The starting design is a 64-residue helical minibinder with no reliably predicted position on its target, a colanic acid biosynthesis acyltransferase from Bacteroidales (possibly one domain of it).

The target sequence is MSIKHFFEVYYPKRMWRKLWLGLAGFPMLPQHRAKLLKMGGVNIRGRVLIYGGVGVDTVAPDKIFIGNNVAITAGTKILTHYLDPSVKGRMFRIGEVHIEDDVFIGVNVCICNSVKIGKGAIVGAGSVVTKDIPPYQVWAGNPARYIKDREH

The starting binder is SDSEFNFTPEFVDASADALIKEYPDPKELRDLLYLFLNASKQQGDPKIVKFLQDLIKVVEKKQQ

A model of the two together, with the target as the first chain:
């Protein structure tokens, strides 16, 4: 594969991600933002609402998996790449984020580790999620911790 | 090396097909695309403005 051919194949895919993830930053209804994130490579099943200021990085949007009937509210950040200061050379670690069906994520949450947020979980506003959250539990804080079981 | 930030006709066409698949209602898609175009003009990125203008033309042609 020539250098020119590599750029022709790679640039459309990289440009595709940057275009749609970038346009999702404009003011729009949350269901439209979810569709743009999906077009940008985020794995989304069913109906998802993504509110304003929600950010995903462009490194590995395909490592984000969002189920049906999920709401991710304003200002929340989902990270899939992390600088690992314990490793020489400023290497990035890439991890998967799974947000299962019926999850509600409050405003200004940071998901800053590879985690699974179980079905029906609620994450309180302003929380920092660093560990898996079991189904139908309410978690909050920095770092996020169990608060109570969700009635369902 | 290639410093070109270029939206090829093939890329525009693929973007149009993907959008039509996600937004089969032509009015809803048109409203969304003009929202994007107007916002991109305010930010002053001429390559994105050109891309969206080309995209709108291709989408409208495919929906005739």
């Amino acid at each position: 594969m020539s250098i020119k051919h590599f750029f022709e194949v790679y640039y459309p895919k990289r440009m595709w991600r940057k275009l749609w993830l970038g346009l999702a930053g404009f003011p729009m209804l949350p269901q439209h933002r979810a569709k743009l994130l999906k077009m940008g490579g985020v794995n989304i099943r069913g109906r998802v609402l993504i509110y304003g200021g929600v950010g995903v990085d462009t490194v590995a949007p395909d490592k984000i998996f969002i189920g049906n009937n999920v709401a991710i509210t304003a200002g929340t950040k989902i990270l899939t790449h992390y600088l690992d200061p314990s490793v020489k050379g400023r290497m990035f670690r890439i991890g998967e984020v799974h947000i299962e069906d019926d999850v509600f994520i409050g405003v200004n949450v940071c998901i800053c580790n590879s985690v699974k947020i179980g079905k029906g979980a609620i994450v309180g506003a302003g929380s920092v999620v660093t560990k898996d959250i079991p189904p139908y539990q309410v978690w909050a804080g920095n770092p996020a911790r169990y608060i109570k079981d969700r009635e369902h | 090396s290639d410093s070109e930030f270029n939206f090829t006709p093939e890329f525009v066409d693929a973007s149009a097909d993907a959008l039509i698949k996600e937004y089969p209602d032509p009015k809803e898609l048109r409203d969304l695309l003009y929202l994007f175009l107007n916002a991109s003009k305010q930010q002053g990125d001429p390559k994105i403005v050109k891309f969206l203008q080309d995209l709108i033309k291709v989408v409208e042609k495919k929906q005739q």

All structures and binding outcomes here are computed from models of the complex, not measured. Each step alters the best binder so far, called the incumbent, and its replacements carry forward only if the variant takes that place. Residues belong to the binder unless marked as the target's.

F36->Y adds a hydroxyl to a helix 2 ring with no established target partner. Is the result a stronger binder, a weaker one, or unchanged? Weaker, by prediction. The variant's placement is also uncertain, so contacts cannot explain why.

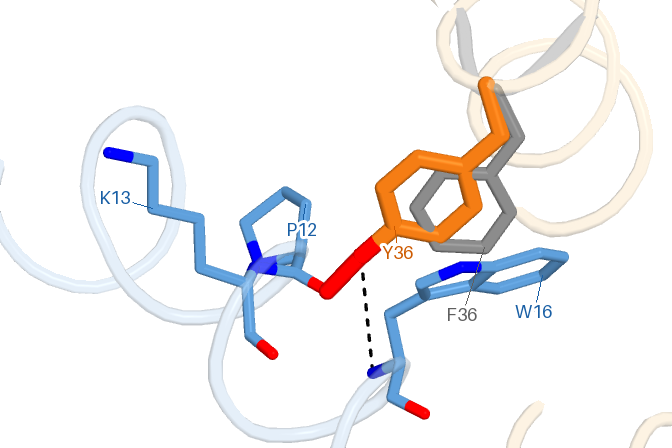
F36->Y near target P12, K13 and W16, with the old binder overlaid on the new pose, the old side chain gray, the new one orange and target residues blue. Here and below, any dashes link polar atoms that lie close in one sampled model; the discussion ignores those that don't recur across predictions.

F5->Y in the opening loop and L19->Y in helix 1 replace residues whose contacts are unresolved. Is this variant a stronger binder? No, it is predicted to be weaker. It finds no dependable pose, and the effects of the two tyrosines cannot be separated.

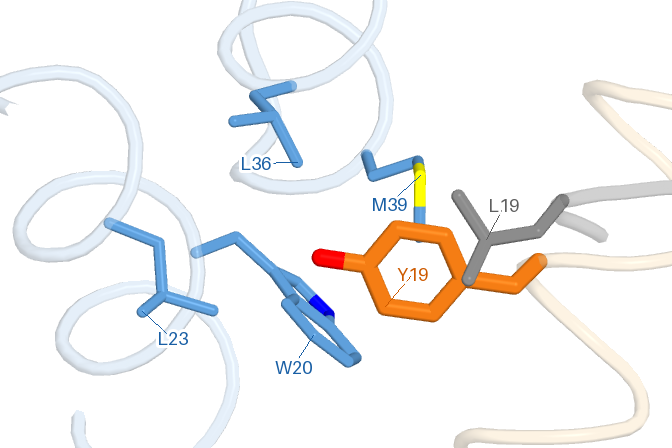
L19->Y near target W20, L23, L36 and M39.

Y23->E puts an acid in place of a loop aromatic with no known partner. Which way does affinity shift? Downward, in the model. The binder still lacks a settled position, leaving the cause open.

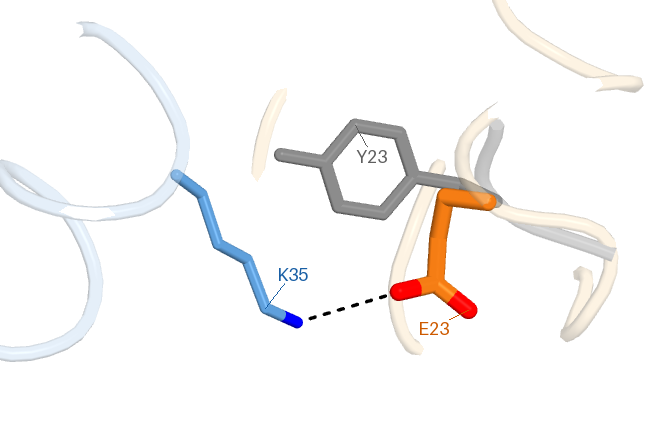
Y23->E near target K35, with the old binder overlaid on the new pose.

F11->L shrinks a hydrophobic helix 1 residue, again without defined contacts. How does the variant compare with the incumbent? Its predicted affinity falls short, and there is no trustworthy interface to supply a reason.

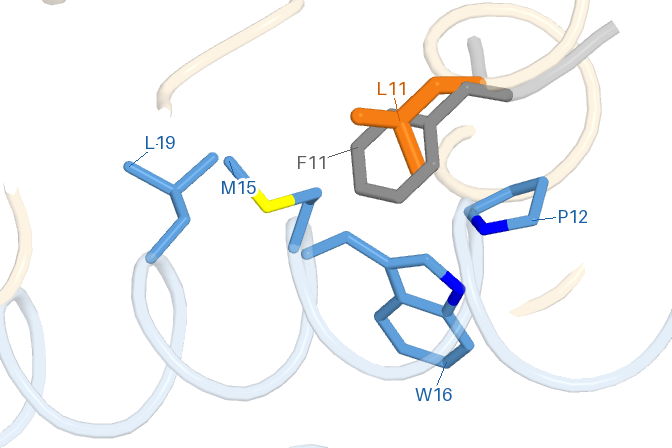
F11->L near target P12, M15, W16 and L19.

L32->H brings a polar ring to a helix 2 position whose partners are unknown. Is binding stronger, weaker or unchanged? It is computed to be weaker, so the starting design stays. The pose remains too uncertain to interpret.

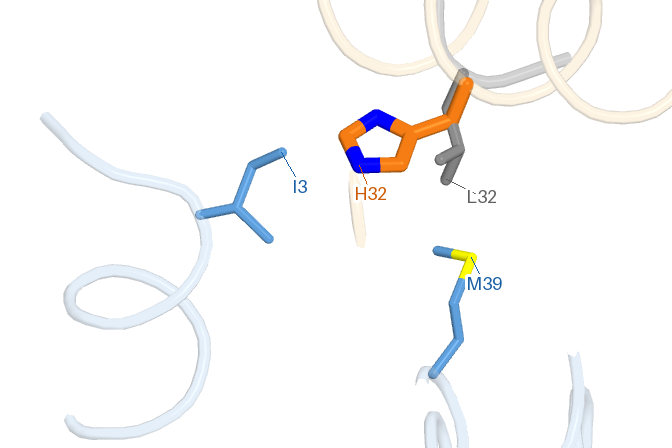
L32->H near target I3 and M39, with the old binder overlaid on the new pose.

Y23->F removes the hydroxyl from the loop tyrosine, which has no assigned contacts. Is this a stronger binder? Yes, it is predicted to be far stronger, and it becomes the incumbent. The binder now takes a well-defined position, with F23 against target H32, K35 and L36. That leucine, the histidine ring and the lysine's carbon chain can offer a largely nonpolar surface. Phenylalanine probably covers it without the cost of burying a hydroxyl or, as with glutamate, a charge.

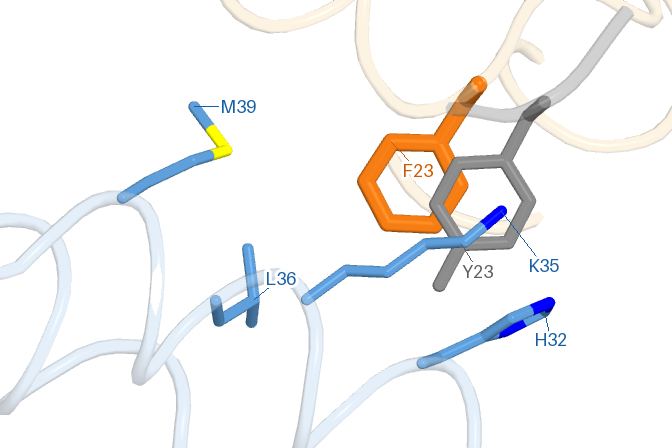
Y23->F near target H32, K35, L36 and M39.

L19->P and E22->D both alter helix 1. L19 rests on target W20 and M39, while E22 touches target M39 and makes a backbone hydrogen bond to target K35. In which direction does affinity move? Sharply downward, by prediction. The binder loses its defined pose. Proline may disrupt the helix and aspartate has less reach than glutamate, but neither replacement is tested alone.

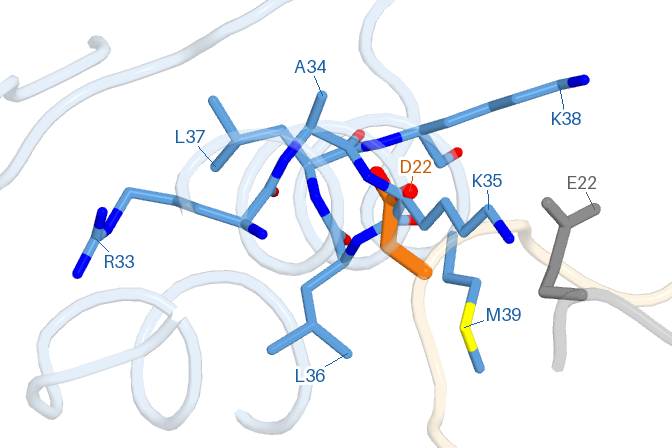
E22->D near target K35, K38 and M39, with the variant overlaid on the earlier pose.

A14->E replaces a helix 1 alanine lying against target F7 and W16. How does this measure up to the incumbent? It falls short in modelled affinity. E14 keeps the contact with target F7 but loses target W16, suggesting that a methyl group suits these aromatics better than a long, charged side chain.

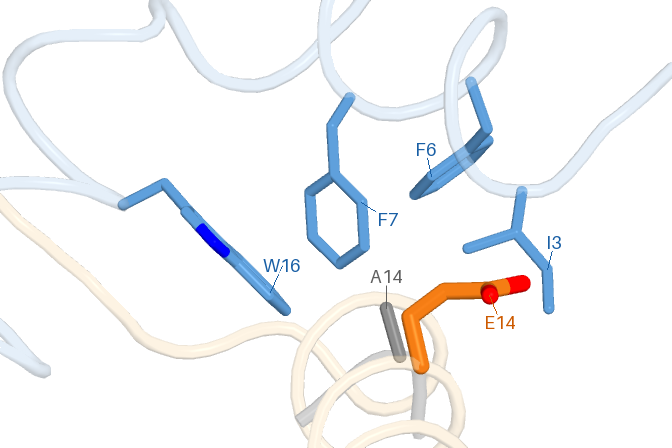
A14->E near target I3, F6, F7 and W16.

E22->T shortens the residue that meets target M39 and has a backbone hydrogen bond to target K35. Does it count as stronger, weaker or no change? Predicted binding is weaker. T22 touches both target residues, but the hydrogen bond is gone. Threonine branches close to the backbone and may distort this end of the helix.

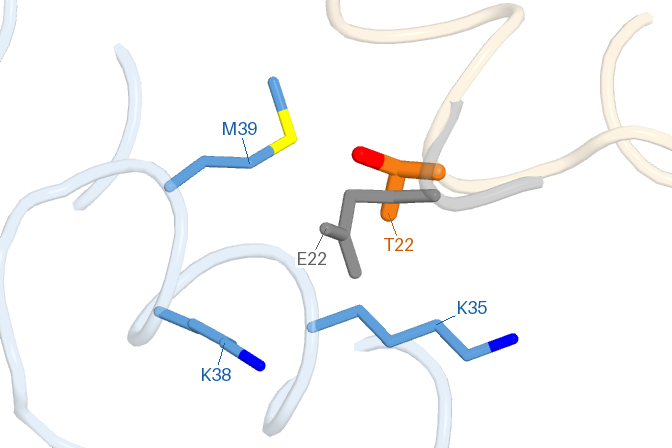
E22->T near target K35, K38 and M39.

S15->Q lengthens a helix 1 residue nestled against target W20. Does the variant bind more strongly? No, it is predicted to be far weaker. Q15 keeps that contact and adds a hydrogen bond to the tryptophan, but F11 leaves target L19 and A18 leaves target W16. The longer side chain probably props the helix away from the surface, costing more than the new bond repays.

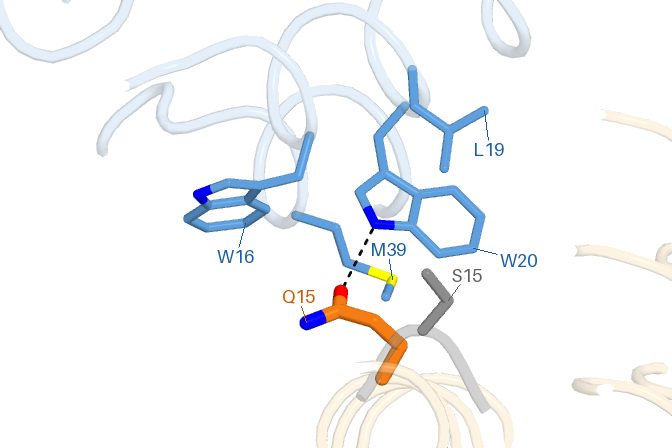
S15->Q near target W16, L19, W20 and M39.

L19->W enlarges the leucine on target W20 and M39, while E28->H replaces a helix 2 glutamate that touches and hydrogen-bonds to target H32. Which way does affinity go? It is expected to drop steeply. No reliable pose remains. Crowding by tryptophan, loss of the hydrogen bond, or both could be responsible.

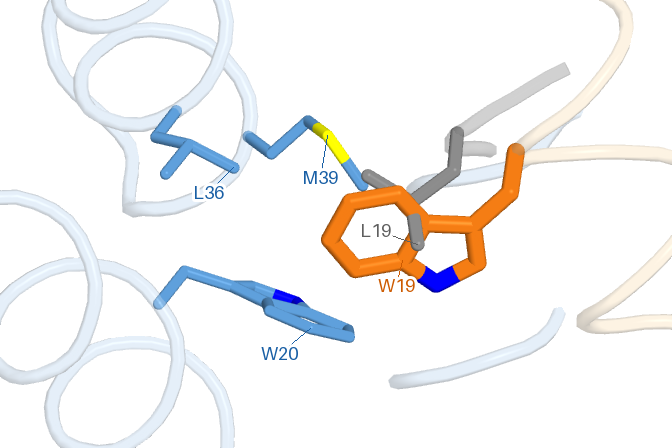
L19->W near target W20, L36 and M39.

A39->N adds an amide where helix 2 meets target F26. How does this variant compare with the incumbent? It outperforms it in predicted affinity and takes its place. N39 still lies against target F26, while F36 loses touch with target F26 and M28. The amide may fit this target loop better, but the contacts do not explain the gain.

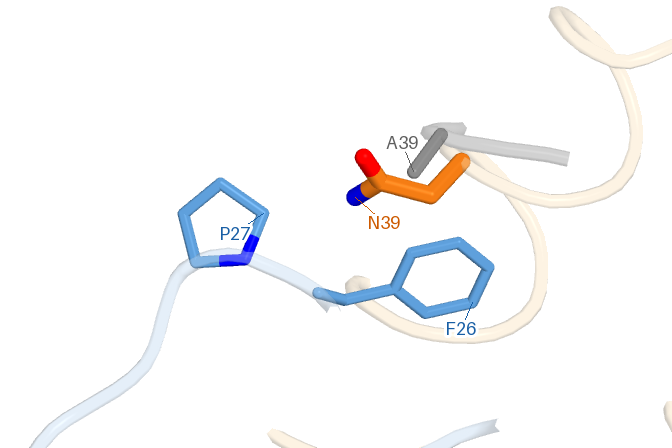
A39->N near target F26 and P27.

A18->G removes a helix 1 methyl group from target W16, and S40->A trims a helix 2 serine that grazes target L23 and F26. Is binding stronger, weaker or the same? Weaker, in the model. G18 loses the tryptophan and only brushes target M39, while A40 keeps a faint contact with target F26. Lost packing and glycine's flexibility are plausible causes, though either replacement could contribute.

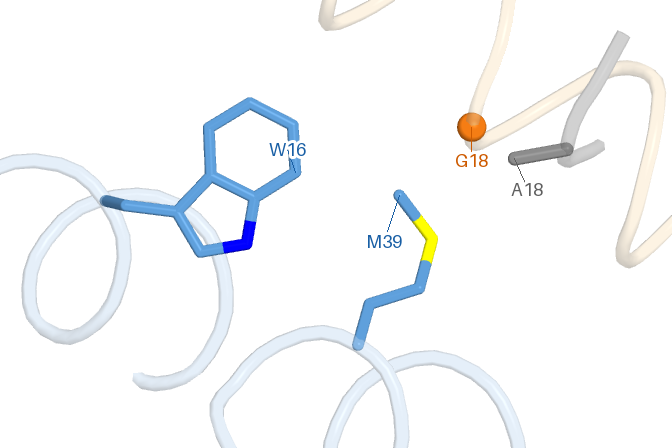
A18->G near target W16 and M39.

D2->E extends an acid in the opening loop that forms salt bridges with target R14 and K18. Is this a stronger binder? No, it is predicted to bind about as well, and the incumbent stays. E2 has no persistent target contact, which suggests that these salt bridges, on a presumably mobile tail, contribute little.

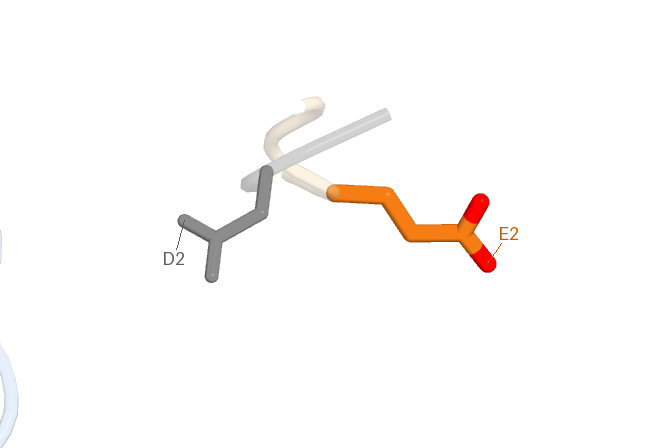
D2->E, with the old binder overlaid on the new pose and no target residue close enough to draw.

Q43->R adds positive charge to a helix 2 residue leaning on target F26. Which way does affinity shift? Neither way appreciably, by prediction, so Q43 is kept. R43 meets the same ring, probably because either side chain can offer it a stretch of carbon chain.

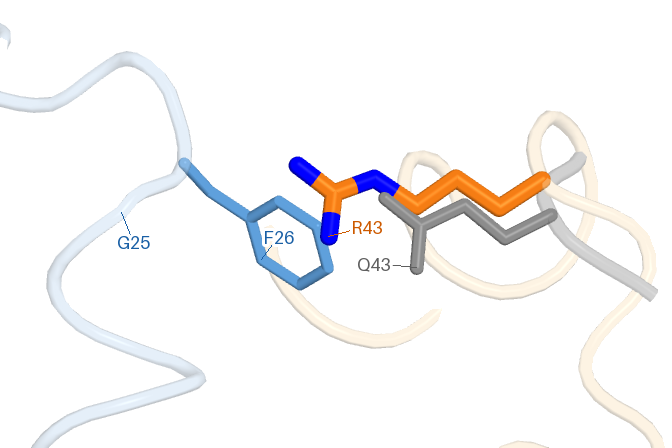
Q43->R near target G25 and F26.

S15->Y puts a large ring where serine meets target W20. How does it fare against the incumbent? Its computed affinity falls far short. Y15 reaches target W16, L19, W20 and L23 and hydrogen-bonds to the backbone of target W20. In addition, A18 gains target W20 and F36 regains target F26. However, F11 loses target M15, L19 loses target M39, and E22 loses the salt bridge it makes to target K38 in the incumbent. As with glutamine, bulk here seems to win local contacts by displacing more valuable ones along the helix.

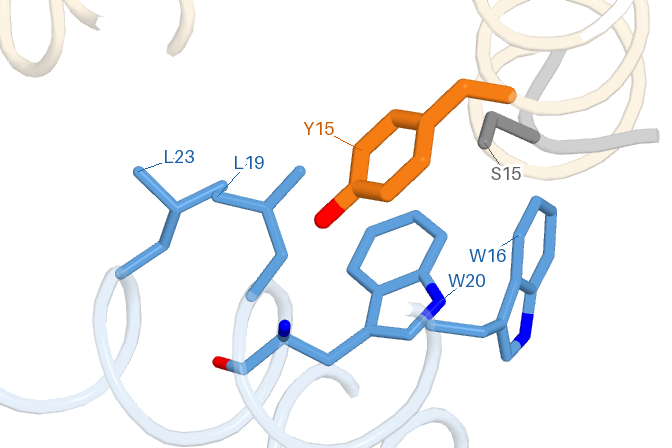
S15->Y near target W16, L19, W20 and L23.

E22->K reverses the charge of the residue that pairs with target K38, touches target M39 and has a backbone hydrogen bond to target K35. Is the result stronger, weaker or unchanged? Predicted binding is far weaker. K22 preserves the backbone bond and the methionine contact but places a positive charge beside target K38. Elsewhere, D2 loses its salt bridge to target K18, L32 gains target M28, and F36 gains target F26 and M28. Repulsion between the lysines is the likeliest cause, consistent with the milder loss for neutral threonine.

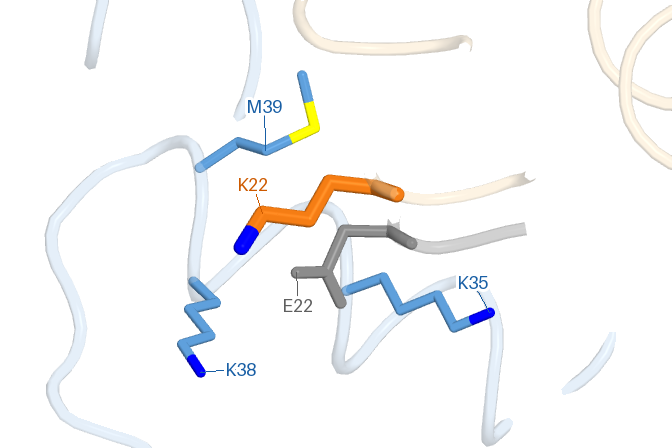
E22->K near target K35, K38 and M39.

F36->L shrinks the helix 2 residue resting on target L23 and L36, while D45->L replaces a loop acid with no lasting target contact. Is this variant a stronger binder? Yes, by prediction, and it becomes the incumbent. The binder's L36 keeps only target L23, and L45 skims target F26. The opening loop rearranges: E4 takes over from D2 in pairing with target K18, and F5 moves from target Y11 onto target K18 and L19. S15 also loses target W20. The gain may come from this broader reseating, and neither replacement can be credited alone.

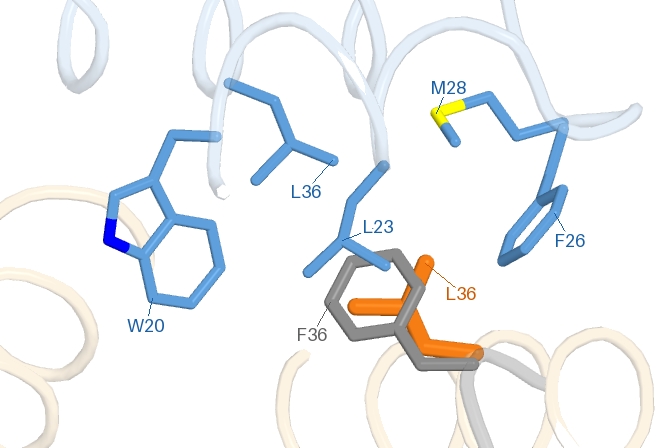
F36->L near target W20, L23, F26, M28 and L36.

A18->K lengthens the residue on target W16, and N39->A restores alanine where asparagine meets target F26. In which direction does affinity move? In neither, as modelled binding is about the same, and the incumbent stays. K18 spans target W16 and M39, A39 keeps target F26, and E4 adds a backbone hydrogen bond to target Y11. Meanwhile E22, F23 and L35 lose target M39, L36 and M28, respectively. Gains and losses may cancel, so neither replacement is necessarily neutral by itself.

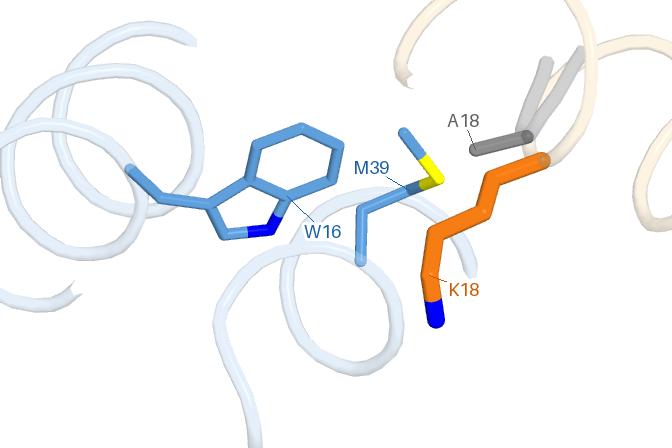
A18->K near target W16 and M39.

The best design overall carries Y23->F, F36->L, A39->N and D45->L. It has a confidently modelled interface and is predicted to bind far better than the start.

Its sequence is SDSEFNFTPEFVDASADALIKEFPDPKELRDLLYLLLNNSKQQGLPKIVKFLQDLIKVVEKKQQ

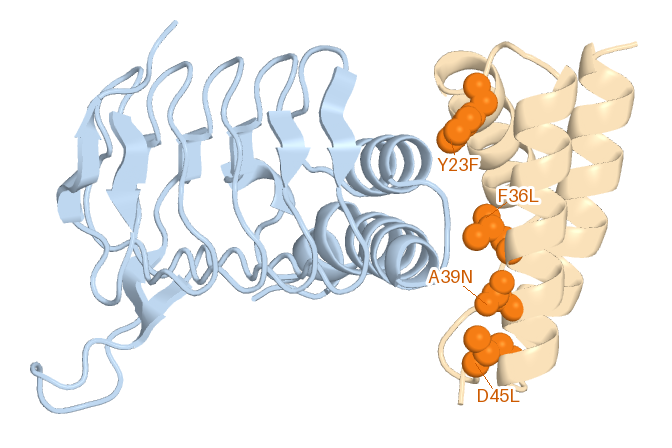
The whole final complex, with the target pale blue, the binder pale orange and the side chains that differ from the start as orange spheres.

The predictions favor a binder that covers this target's hydrophobic helical surface with closely fitting nonpolar side chains. F5, F7, F11, I48 and F51 gather around target L19, the binder's L19 meets target W20 and M39, and its L35 and L36 meet target M28 and L23, respectively. The clearest preference is at position 23, where phenylalanine, lying against target H32, K35 and L36, is favored over tyrosine or glutamate.

Around that core, the models favor glutamate at position 22 beside target K38, and they place E4 by target K18 and E28 by target H32. Near target F26, asparagine outranks alanine at position 39 when changed alone, while position 43 accepts glutamine or arginine. Leucines at 36 and 45 are favored as a pair.

Where helix 1 passes target W16 and W20, small residues do well in the predictions: alanine at 14, serine at 15 and alanine at 18, although lysine at 18 is tolerated in one combination. The things to avoid are bulk at 15, even when it adds hydrogen bonds, glutamate at 14, and threonine or especially lysine at 22. Glycine at 18 and proline or large aromatics at 19 also look unfavorable, though that evidence comes only from paired replacements.